# Antibody Fv variants against a Mucilaginibacter helix-turn-helix protein

The target was a helix-turn-helix protein from Mucilaginibacter: MSEETRKQQLILLGKHLEALRKRQDLSFRKMAQRCEIDASDIRRYENGEINMSFFTLLELAKGLDIPLKELMTF

The starting Fv, with heavy (HC) and light (LC) chains each numbered sequentially, was: VH: EVQLVQSGAEVKKPGASVKVSCKASGYTFTDYAMHWVRQAPGQGLEWIGGIVPLLGITKYRQKFQGRVTMTADTSTSTVYMELSSLRSEDTAVYYCARPLHLSYFPGGLAAFGVWGQGTLVTVSS VL: DVQVTQSPSSLSASVGDRVTITCRSSQSLKFGRNYNLLSWYLHKPGKAPQLLIYEASKRASGVPDRFSGSGSGTDFTLTISSLQPEDFATYYCMQERSAPITFGQGTKVEIK

Modelled complex:
């Protein structure tokens, strides 16, 4: 997988994450209160800055109170 | 002002294809999915599918899979829906519709806040 | 697929009447903790559908306050508190929780 393709996938996932969070009227801080991820890290994931681990994805899904499958459907 | 402007009415014969356009204005085109919904005479509303212009990702209702193709042109902020192998039951008004909220998923999470004016497609021999 | 079923299929009412339309989903439409992904549309022949209610209970911009939505999970209601002449139309519920997006069969509201 090319570096550009990897970056595009991180951007797409980050934008999907942003849309799901904002659909629930959640700030970064409010979402962080629901899971074990700092508000600043949620921002960085939404910006496509970090290739997150599977356990990070589970925590993001917990913060959104949705099944992981729905976070990964983009 | 957010607007969706569709191409004009089409008359087609069975077996032909039709391509309907939907030109978007007044918002950031790549931040929202675009969906297509149709209504045949005397029938209810039917979702056809959606496209996310950012990466061209699509989702189609199963009954249209293999006959429908949605594409997006970001340089003109225009989405296209092409339906092939037309039948008389494809006679309908076809609408494009945009979700109210940011949308990067083509298959749901989409209350349709903005609609195109509709395009009548008539399939007759 | 998630099915949504409206009741009634049609009704006759007079200007000023309170009108109630129900929508039942075959699966829960809950999203996150407090959101239900069901919307209501008004549709008149020759015009595009108009969004009335989203997330089960939120009124879309510009929609009169006589329109209200309620419900959670699988059972939802659209209420028109005092029917106006412009409200004679067909109403649709739509689930947007999962693909494929599905509409109810519609409820035609006619003049009595």
């Amino acid at each position: 997988m090319s570096e550009e393709t990897r970056k595009q996938q991180l951007i797409l996932l980050g934008k999907h994450l942003e849309a799901l969070r904002k659909r629930q009227d959640l700030s970064f801080r409010k979402m962080a209160q629901r899971c074990e991820i700092d508000a600043s890290d949620i921002r960085r994931y939404e910006n496509g800055e970090i290739n997150m681990s599977f356990f990070t994805l589970l925590e993001l899904a917990k913060g959104l109170d949705i099944p992981l499958k729905e976070l990964m459907t983009f | 002002e957010v607007q969706l402007v569709q191409s004009g009415a089409e008359v087609k014969k069975p077996g032909a294809s039709v391509k309907v356009s939907c030109k978007a204005s007044g918002y950031t085109f790549t931040d929202y999915a675009m969906h297509w919904v149709r209504q045949a005479p005397g029938q209810g509303l039917e979702w056809i599918g959606g496209i996310v212009p950012l990466l061209g990702i699509t989702k189609y209702r199963q009954k249209f899979q293999g006959r429908v193709t949605m594409t997006a042109d970001t340089s003109t902020s225009t989405v296209y829906m092409e339906l092939s192998s037309l039948r008389s039951e494809d006679t309908a008004v076809y609408y494009c519709a945009r979700p109210l909220h940011l949308s990067y998923f083509p298959g749901g999470l989409a209350a349709f806040g903005v609609w195109g004016q509709g395009t009548l497609v008539t399939v007759s021999s | 697929d998630v099915q949504v079923t409206q009741s009634p299929s049609s009704l006759s009412a007079s200007v000023g009447d309170r009108v109630t339309i129900t929508c039942r989903s075959s699966q829960s439409l809950k999203f996150g903790r407090n959101y239900n992904l069901l919307s209501w549309y008004l549709h008149k022949p020759g015009k595009a559908p108009q969004l009335l209610i989203y997330e089960a209970s939120k009124r879309a911009s510009g929609v009169p306050d006589r329109f209200s939505g309620s419900g959670s999970g699988t059972d939802f209601t659209l209420t028109i508190s005092s029917l106006q002449p412009e409200d004679f139309a067909t109403y649709y519920c739509m689930q947007e929780r999962s693909a494929p997006i599905t509409f109810g069969q519609g409820t035609k509201v006619e003049i009595k």

All structures were computed, and every effect on binding was judged from a prediction model's scoring of the interface rather than measured.

## LC R97S

LC R97 in CDR-L3 formed a salt bridge with target E70. Replacing it with serine reduced predicted binding, and the starting design remained the parent sequence. The model could not place the mutant reliably, probably because a short, neutral serine could neither reach the glutamate nor balance its charge.

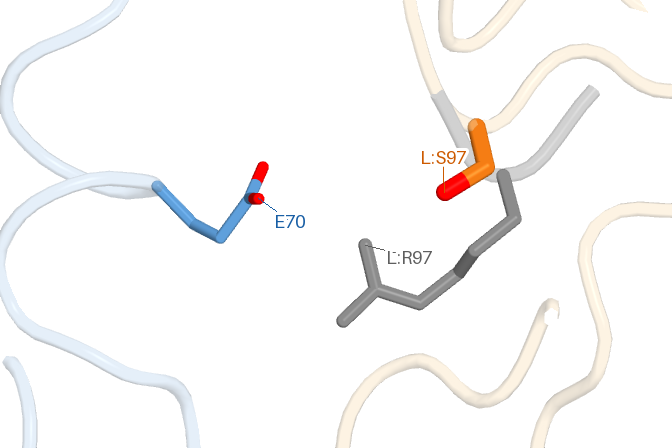
LC R97S beside target E70, with the old side chain in gray, the new one in orange and the target in blue. Throughout, dashed lines are the polar contacts of just the one model drawn; a bond that most other predictions lack is treated as absent in the text.

## LC G32Y

LC G32 in CDR-L1 only grazed target Q24, L64, D65 and I66. Tyrosine here was predicted to be neutral and was not kept. The ring lay against target Q24 and I66, while HC F105 reached target F74 and LC F31 reached target E70. However, HC H101 and L109 lost their hydrogen bonds to target R23, so gains and losses may have cancelled.

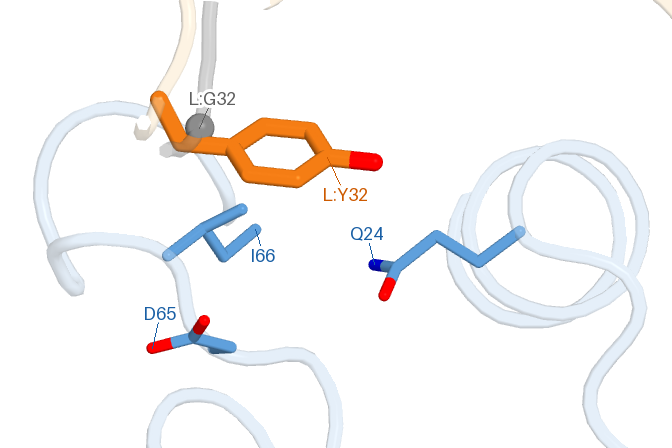
LC G32Y with target Q24, D65 and I66, the old binder overlaid on the new pose.

## HC Y104T

The ring of HC Y104 in CDR-H3 rested on target helix residues K15, H16 and A19. The threonine mutant was inferior by the score and was dropped. It had no dependable pose, and a small, branched side chain presumably could not cover the same stretch of helix.

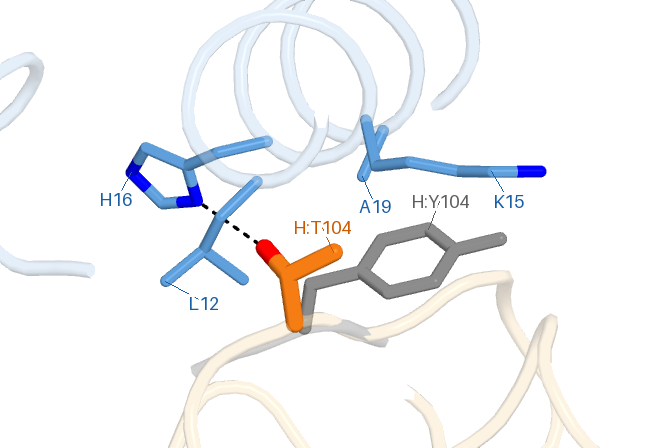
HC Y104T with target L12, K15, H16 and A19.

## LC R33W

LC R33 in CDR-L1 made a salt bridge with target D65 while lying against the like-charged target R34. With tryptophan in its place, the Fv was less likely to bind, by the model, so arginine stayed. The mutant's placement was uncertain. Losing the pairing with the aspartate may have cost more than relieving the repulsion gained.

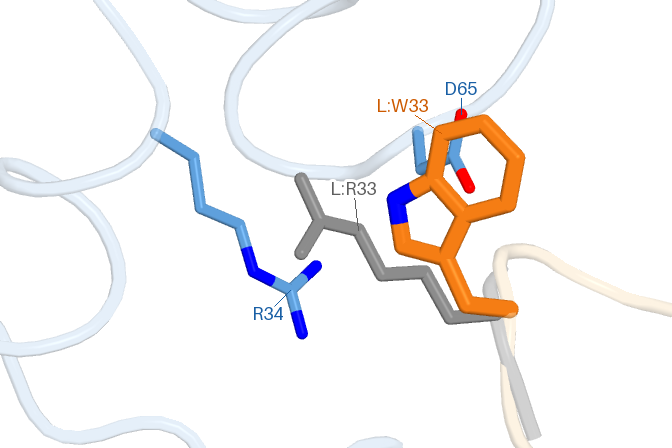
LC R33W overlaid on the earlier design's pose, with target R34 and D65.

## HC L109Y

HC L109 in CDR-H3 engaged the target through a backbone hydrogen bond with R23. Mutation to tyrosine improved predicted binding, and this mutant became the parent sequence. In place of that bond, the ring met target H16 and L20, and the tyrosine hydrogen-bonded to target E70. A large, uncharged side chain with a polar tip plausibly suited this mixed surface, at least in this background.

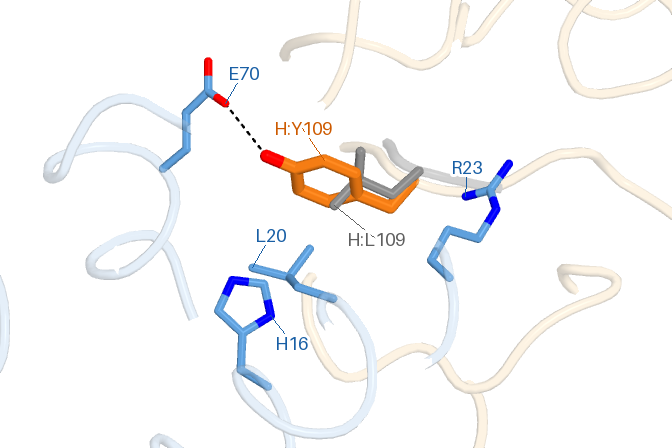
HC L109Y with target H16, L20, R23 and E70.

## LC F31L

LC F31 in CDR-L1 nestled among target L20, R23, Q24 and I66. Leucine was predicted to be strongly deleterious and was rejected. The model settled on no clear binding mode. Since leucine is also hydrophobic, the site seemed to need the size and flat face of the ring as well as its nonpolar character.

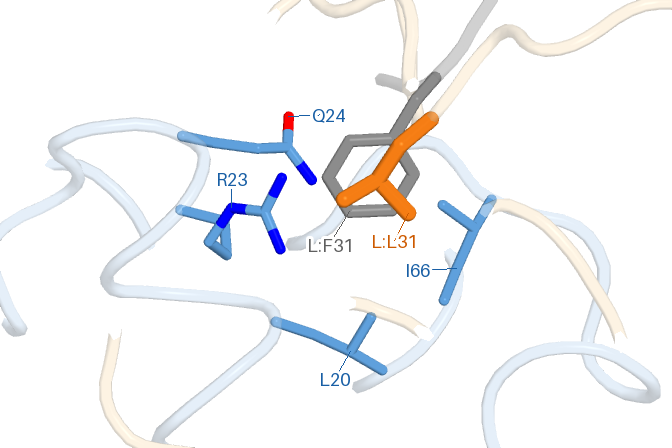
LC F31L with target L20, R23, Q24 and I66.

## LC G32Y in the HC Y109 background

Tyrosine again replaced LC G32, which still lay at the fringe of target Q24, L64, D65 and I66. This time predicted binding was greatly reduced, and glycine was retained. No reliable pose emerged to show why. One possibility is that the interface could adjust to the extra ring with leucine at HC 109, but had no room once that position also held tyrosine.

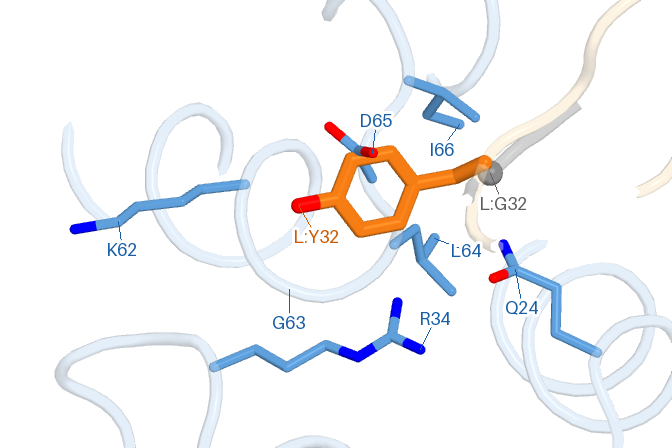
LC G32Y overlaid on the earlier design's pose, with target Q24, R34 and K62 through I66.

## LC E55D

LC E55 in CDR-L2 leaned against target R23 and formed a salt bridge with it. The aspartate mutant was superior by the score and became the parent sequence. The bridge survived, LC K58 gained another with target D25, and HC L102 met target E18 and A19. Meanwhile HC L55 left target Q8, and HC F105 and Y109 left target H16. An acid shorter by one methylene may have let the Fv seat differently while preserving the charge pair.

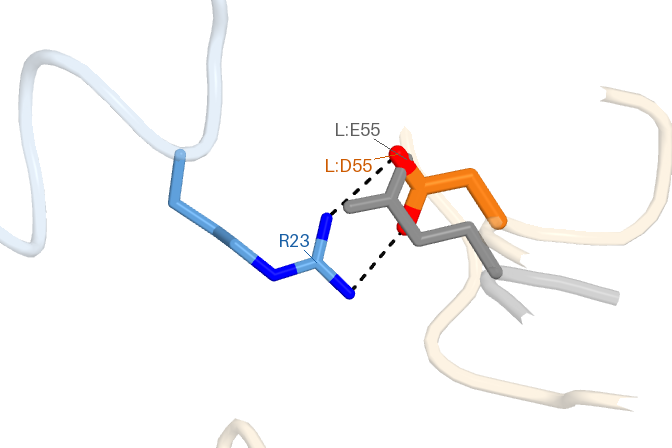
LC E55D with target R23.

## HC Y109V

In this parent sequence, HC Y109 lay against target L20. Valine made the Fv far less likely to bind, by the model, and was discarded. It made only a backbone hydrogen bond with target R23, although HC F105 regained target H16. Valine may have been too short for the space, or its branching next to the backbone may have strained the loop.

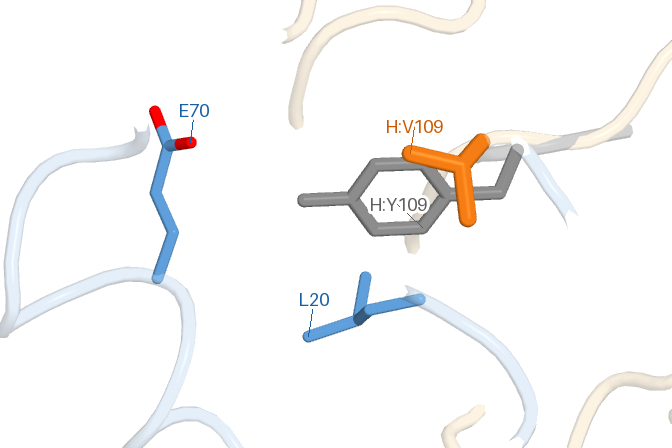
HC Y109V with target L20 and E70.

## HC L55G

HC L55 in CDR-H2 made a hydrophobic contact with target L12. Cutting it back to glycine greatly improved predicted binding, and the mutation joined the parent sequence. Glycine itself hardly reached target L12. Elsewhere, HC F105 and Y109 returned to target H16, and HC Y109 gained a backbone hydrogen bond with target R23 as HC H101 lost its own hydrogen bond there. The benefit was probably indirect, with less bulk or a freer backbone in CDR-H2 letting CDR-H3 settle onto the helix.

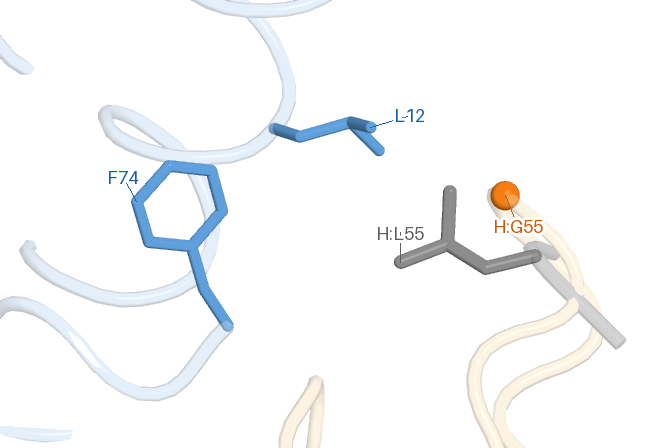
HC L55G with target L12 and F74.

## LC R97Y

LC R97, still paired with target E70, was changed to tyrosine. The mutation was predicted to be deleterious and was not adopted. Tyrosine only brushed the glutamate. HC H101 recovered its hydrogen bond to target R23, but HC Y109 lost its backbone bond there and HC L54 came away from target K15. As with serine, the missing positive charge was the likely cause.

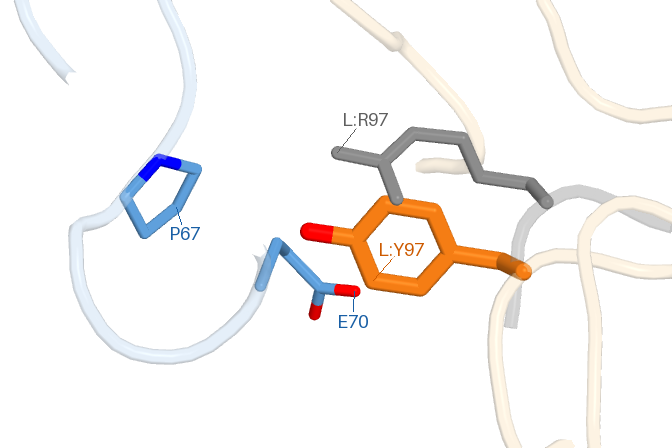
LC R97Y with target P67 and E70.

## LC R97W

Tryptophan was next to replace LC R97, the salt-bridge partner of target E70. This mutant was inferior by the score, leaving the parent sequence as it was. The indole lay against target P67 and E70, and HC Y109 also pressed on that glutamate, while HC L54 lost target K15. Added surface contact apparently could not substitute for the charge pair.

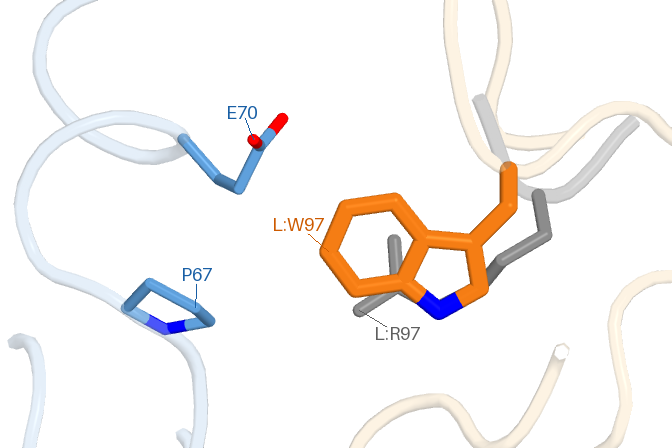
LC R97W with target P67 and E70.

## HC H101D

HC H101 in CDR-H3, which rested against target R23, was mutated to aspartate. Predicted binding was reduced, and histidine stayed. Despite its complementary charge, aspartate scarcely contacted the arginine and formed no salt bridge. LC D55 and E96 already paired with that residue, so another acid probably offered little in return for the lost ring contact.

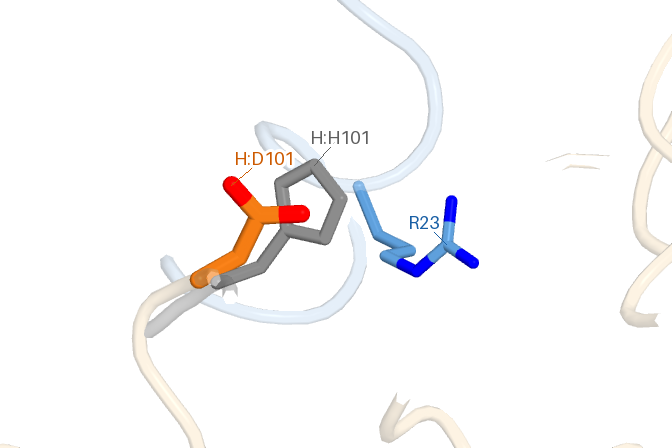
HC H101D with target R23.

## HC Y109R

HC Y109 now covered target H16 and L20, hydrogen-bonded to target E70 and made a backbone bond with target R23. Arginine was predicted to be deleterious and was set aside. It kept target L20 and formed a salt bridge with target E70, which LC F31 also reached. However, both it and HC F105 lost target H16, and both it and LC E96 lost their bonds to target R23. A new positive charge may have disturbed the network around the target's arginine.

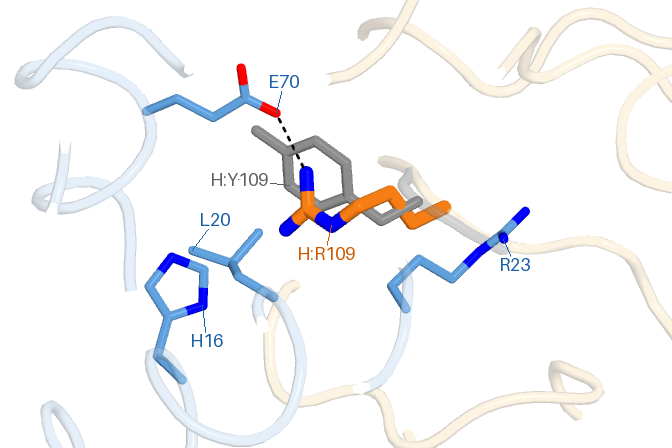
HC Y109R with target H16, L20, R23 and E70.

## HC L102F

HC L102 in CDR-H3 sat against target E18 and A19. The phenylalanine mutant was less likely to bind, by the model, and was not carried forward. Its ring contacted target K22 instead, suggesting that it was too bulky for the leucine's spot and had shifted a turn along the helix.

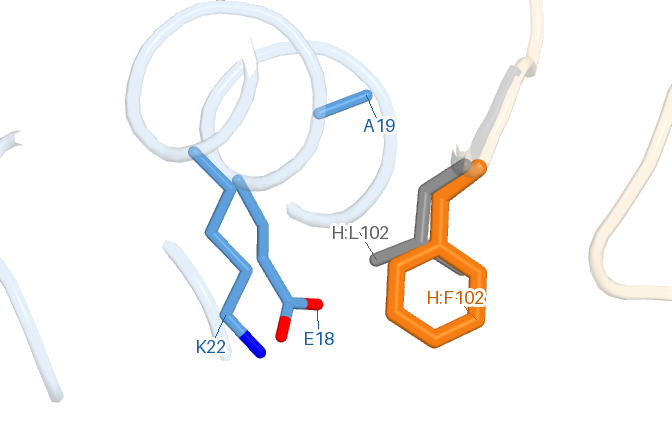
HC L102F with target E18, A19 and K22.

## HC Y109L

HC Y109, in contact with target H16, L20, R23 and E70, was reverted to leucine. Predicted binding was essentially unchanged, and the parent sequence kept tyrosine. Leucine retained only the backbone hydrogen bond with target R23, so the ring's contacts may have mattered less once LC D55 and HC G55 were present. Valine had made the same bond in an earlier background, and the contacts alone did not explain why it fared so much worse.

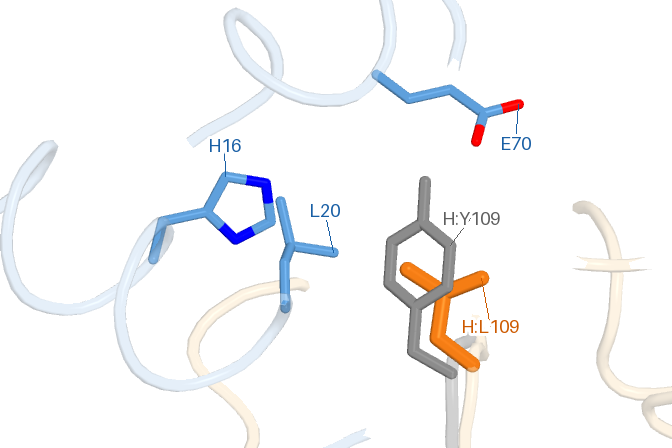
HC Y109L with target H16, L20 and E70.

## HC Y109K

Lysine then replaced HC Y109 at the same patch of target H16, L20, R23 and E70. The mutant was inferior by the score and was dropped. Lysine preserved the target L20 contact and the backbone bond with target R23, but lost target H16 and E70. Because leucine had given up those contacts without penalty, the positive charge was the likelier problem, as with arginine.

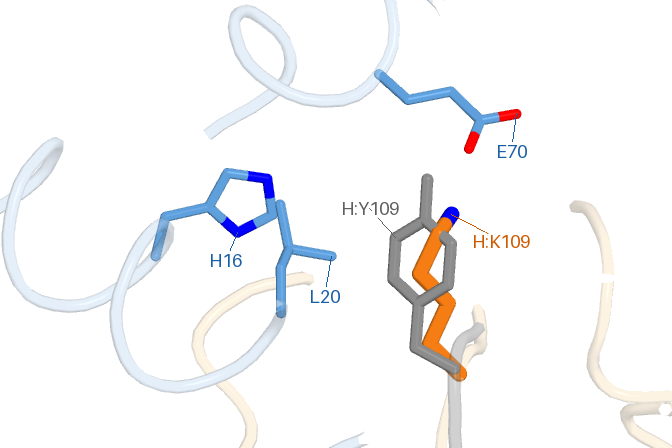
HC Y109K with target H16, L20 and E70.

## HC Y104F

HC Y104, lying across target K15, H16 and A19, was changed to phenylalanine. The mutation was predicted to be neutral, and tyrosine was retained. Phenylalanine covered the same residues. HC H101 gained a hydrogen bond to target R23, while HC L54, F105 and Y109 lost their links to target K15, H16 and E70, respectively. Taken with the threonine mutant, this suggested that the ring mattered and the hydroxyl was dispensable.

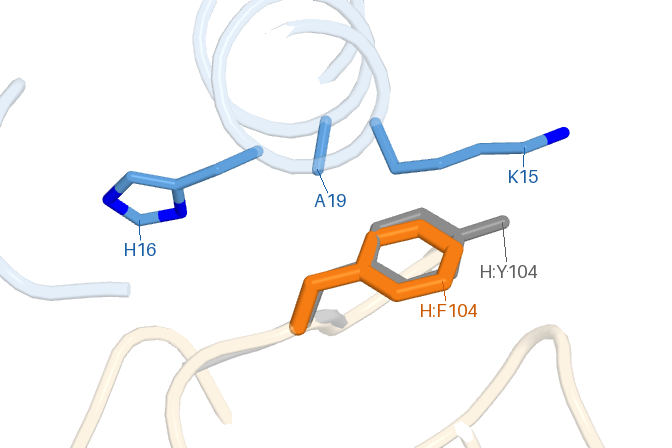
HC Y104F with target K15, H16 and A19.

## HC L55G, HC L109Y and LC E55D together

The best design carried these three mutations, had a confidently modelled interface and was far superior to the start by the score.

Its sequence was: VH: EVQLVQSGAEVKKPGASVKVSCKASGYTFTDYAMHWVRQAPGQGLEWIGGIVPLGGITKYRQKFQGRVTMTADTSTSTVYMELSSLRSEDTAVYYCARPLHLSYFPGGYAAFGVWGQGTLVTVSS VL: DVQVTQSPSSLSASVGDRVTITCRSSQSLKFGRNYNLLSWYLHKPGKAPQLLIYDASKRASGVPDRFSGSGSGTDFTLTISSLQPEDFATYYCMQERSAPITFGQGTKVEIK

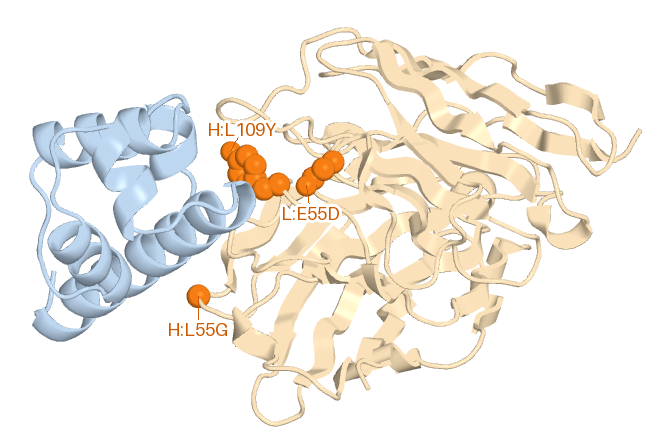
The final complex, with the target in pale blue, the binder in pale orange and side chains that differ from the start as orange spheres.

The predictions favored a binder that covered the target helix from K15 to Q24 with rings and hydrophobic side chains. That meant phenylalanine at LC 31, either tyrosine or phenylalanine at HC 104, leucine at HC 102, and a large, uncharged residue such as tyrosine or leucine at HC 109. Charge pairs surrounded this patch: LC D55 and E96 with target R23, LC K58 with target D25, and LC R97 with target E70. Aspartate was preferred to glutamate at LC 55, and arginine to tryptophan at LC 33, beside target D65.

The model also favored leaving room, with glycine at HC 55 and, once HC Y109 was present, at LC 32. Changes to avoid were a positive charge or valine at HC 109, aspartate in place of HC H101, and loss of the charge at LC 97. A new contact was generally a poor trade when it cost an existing salt bridge.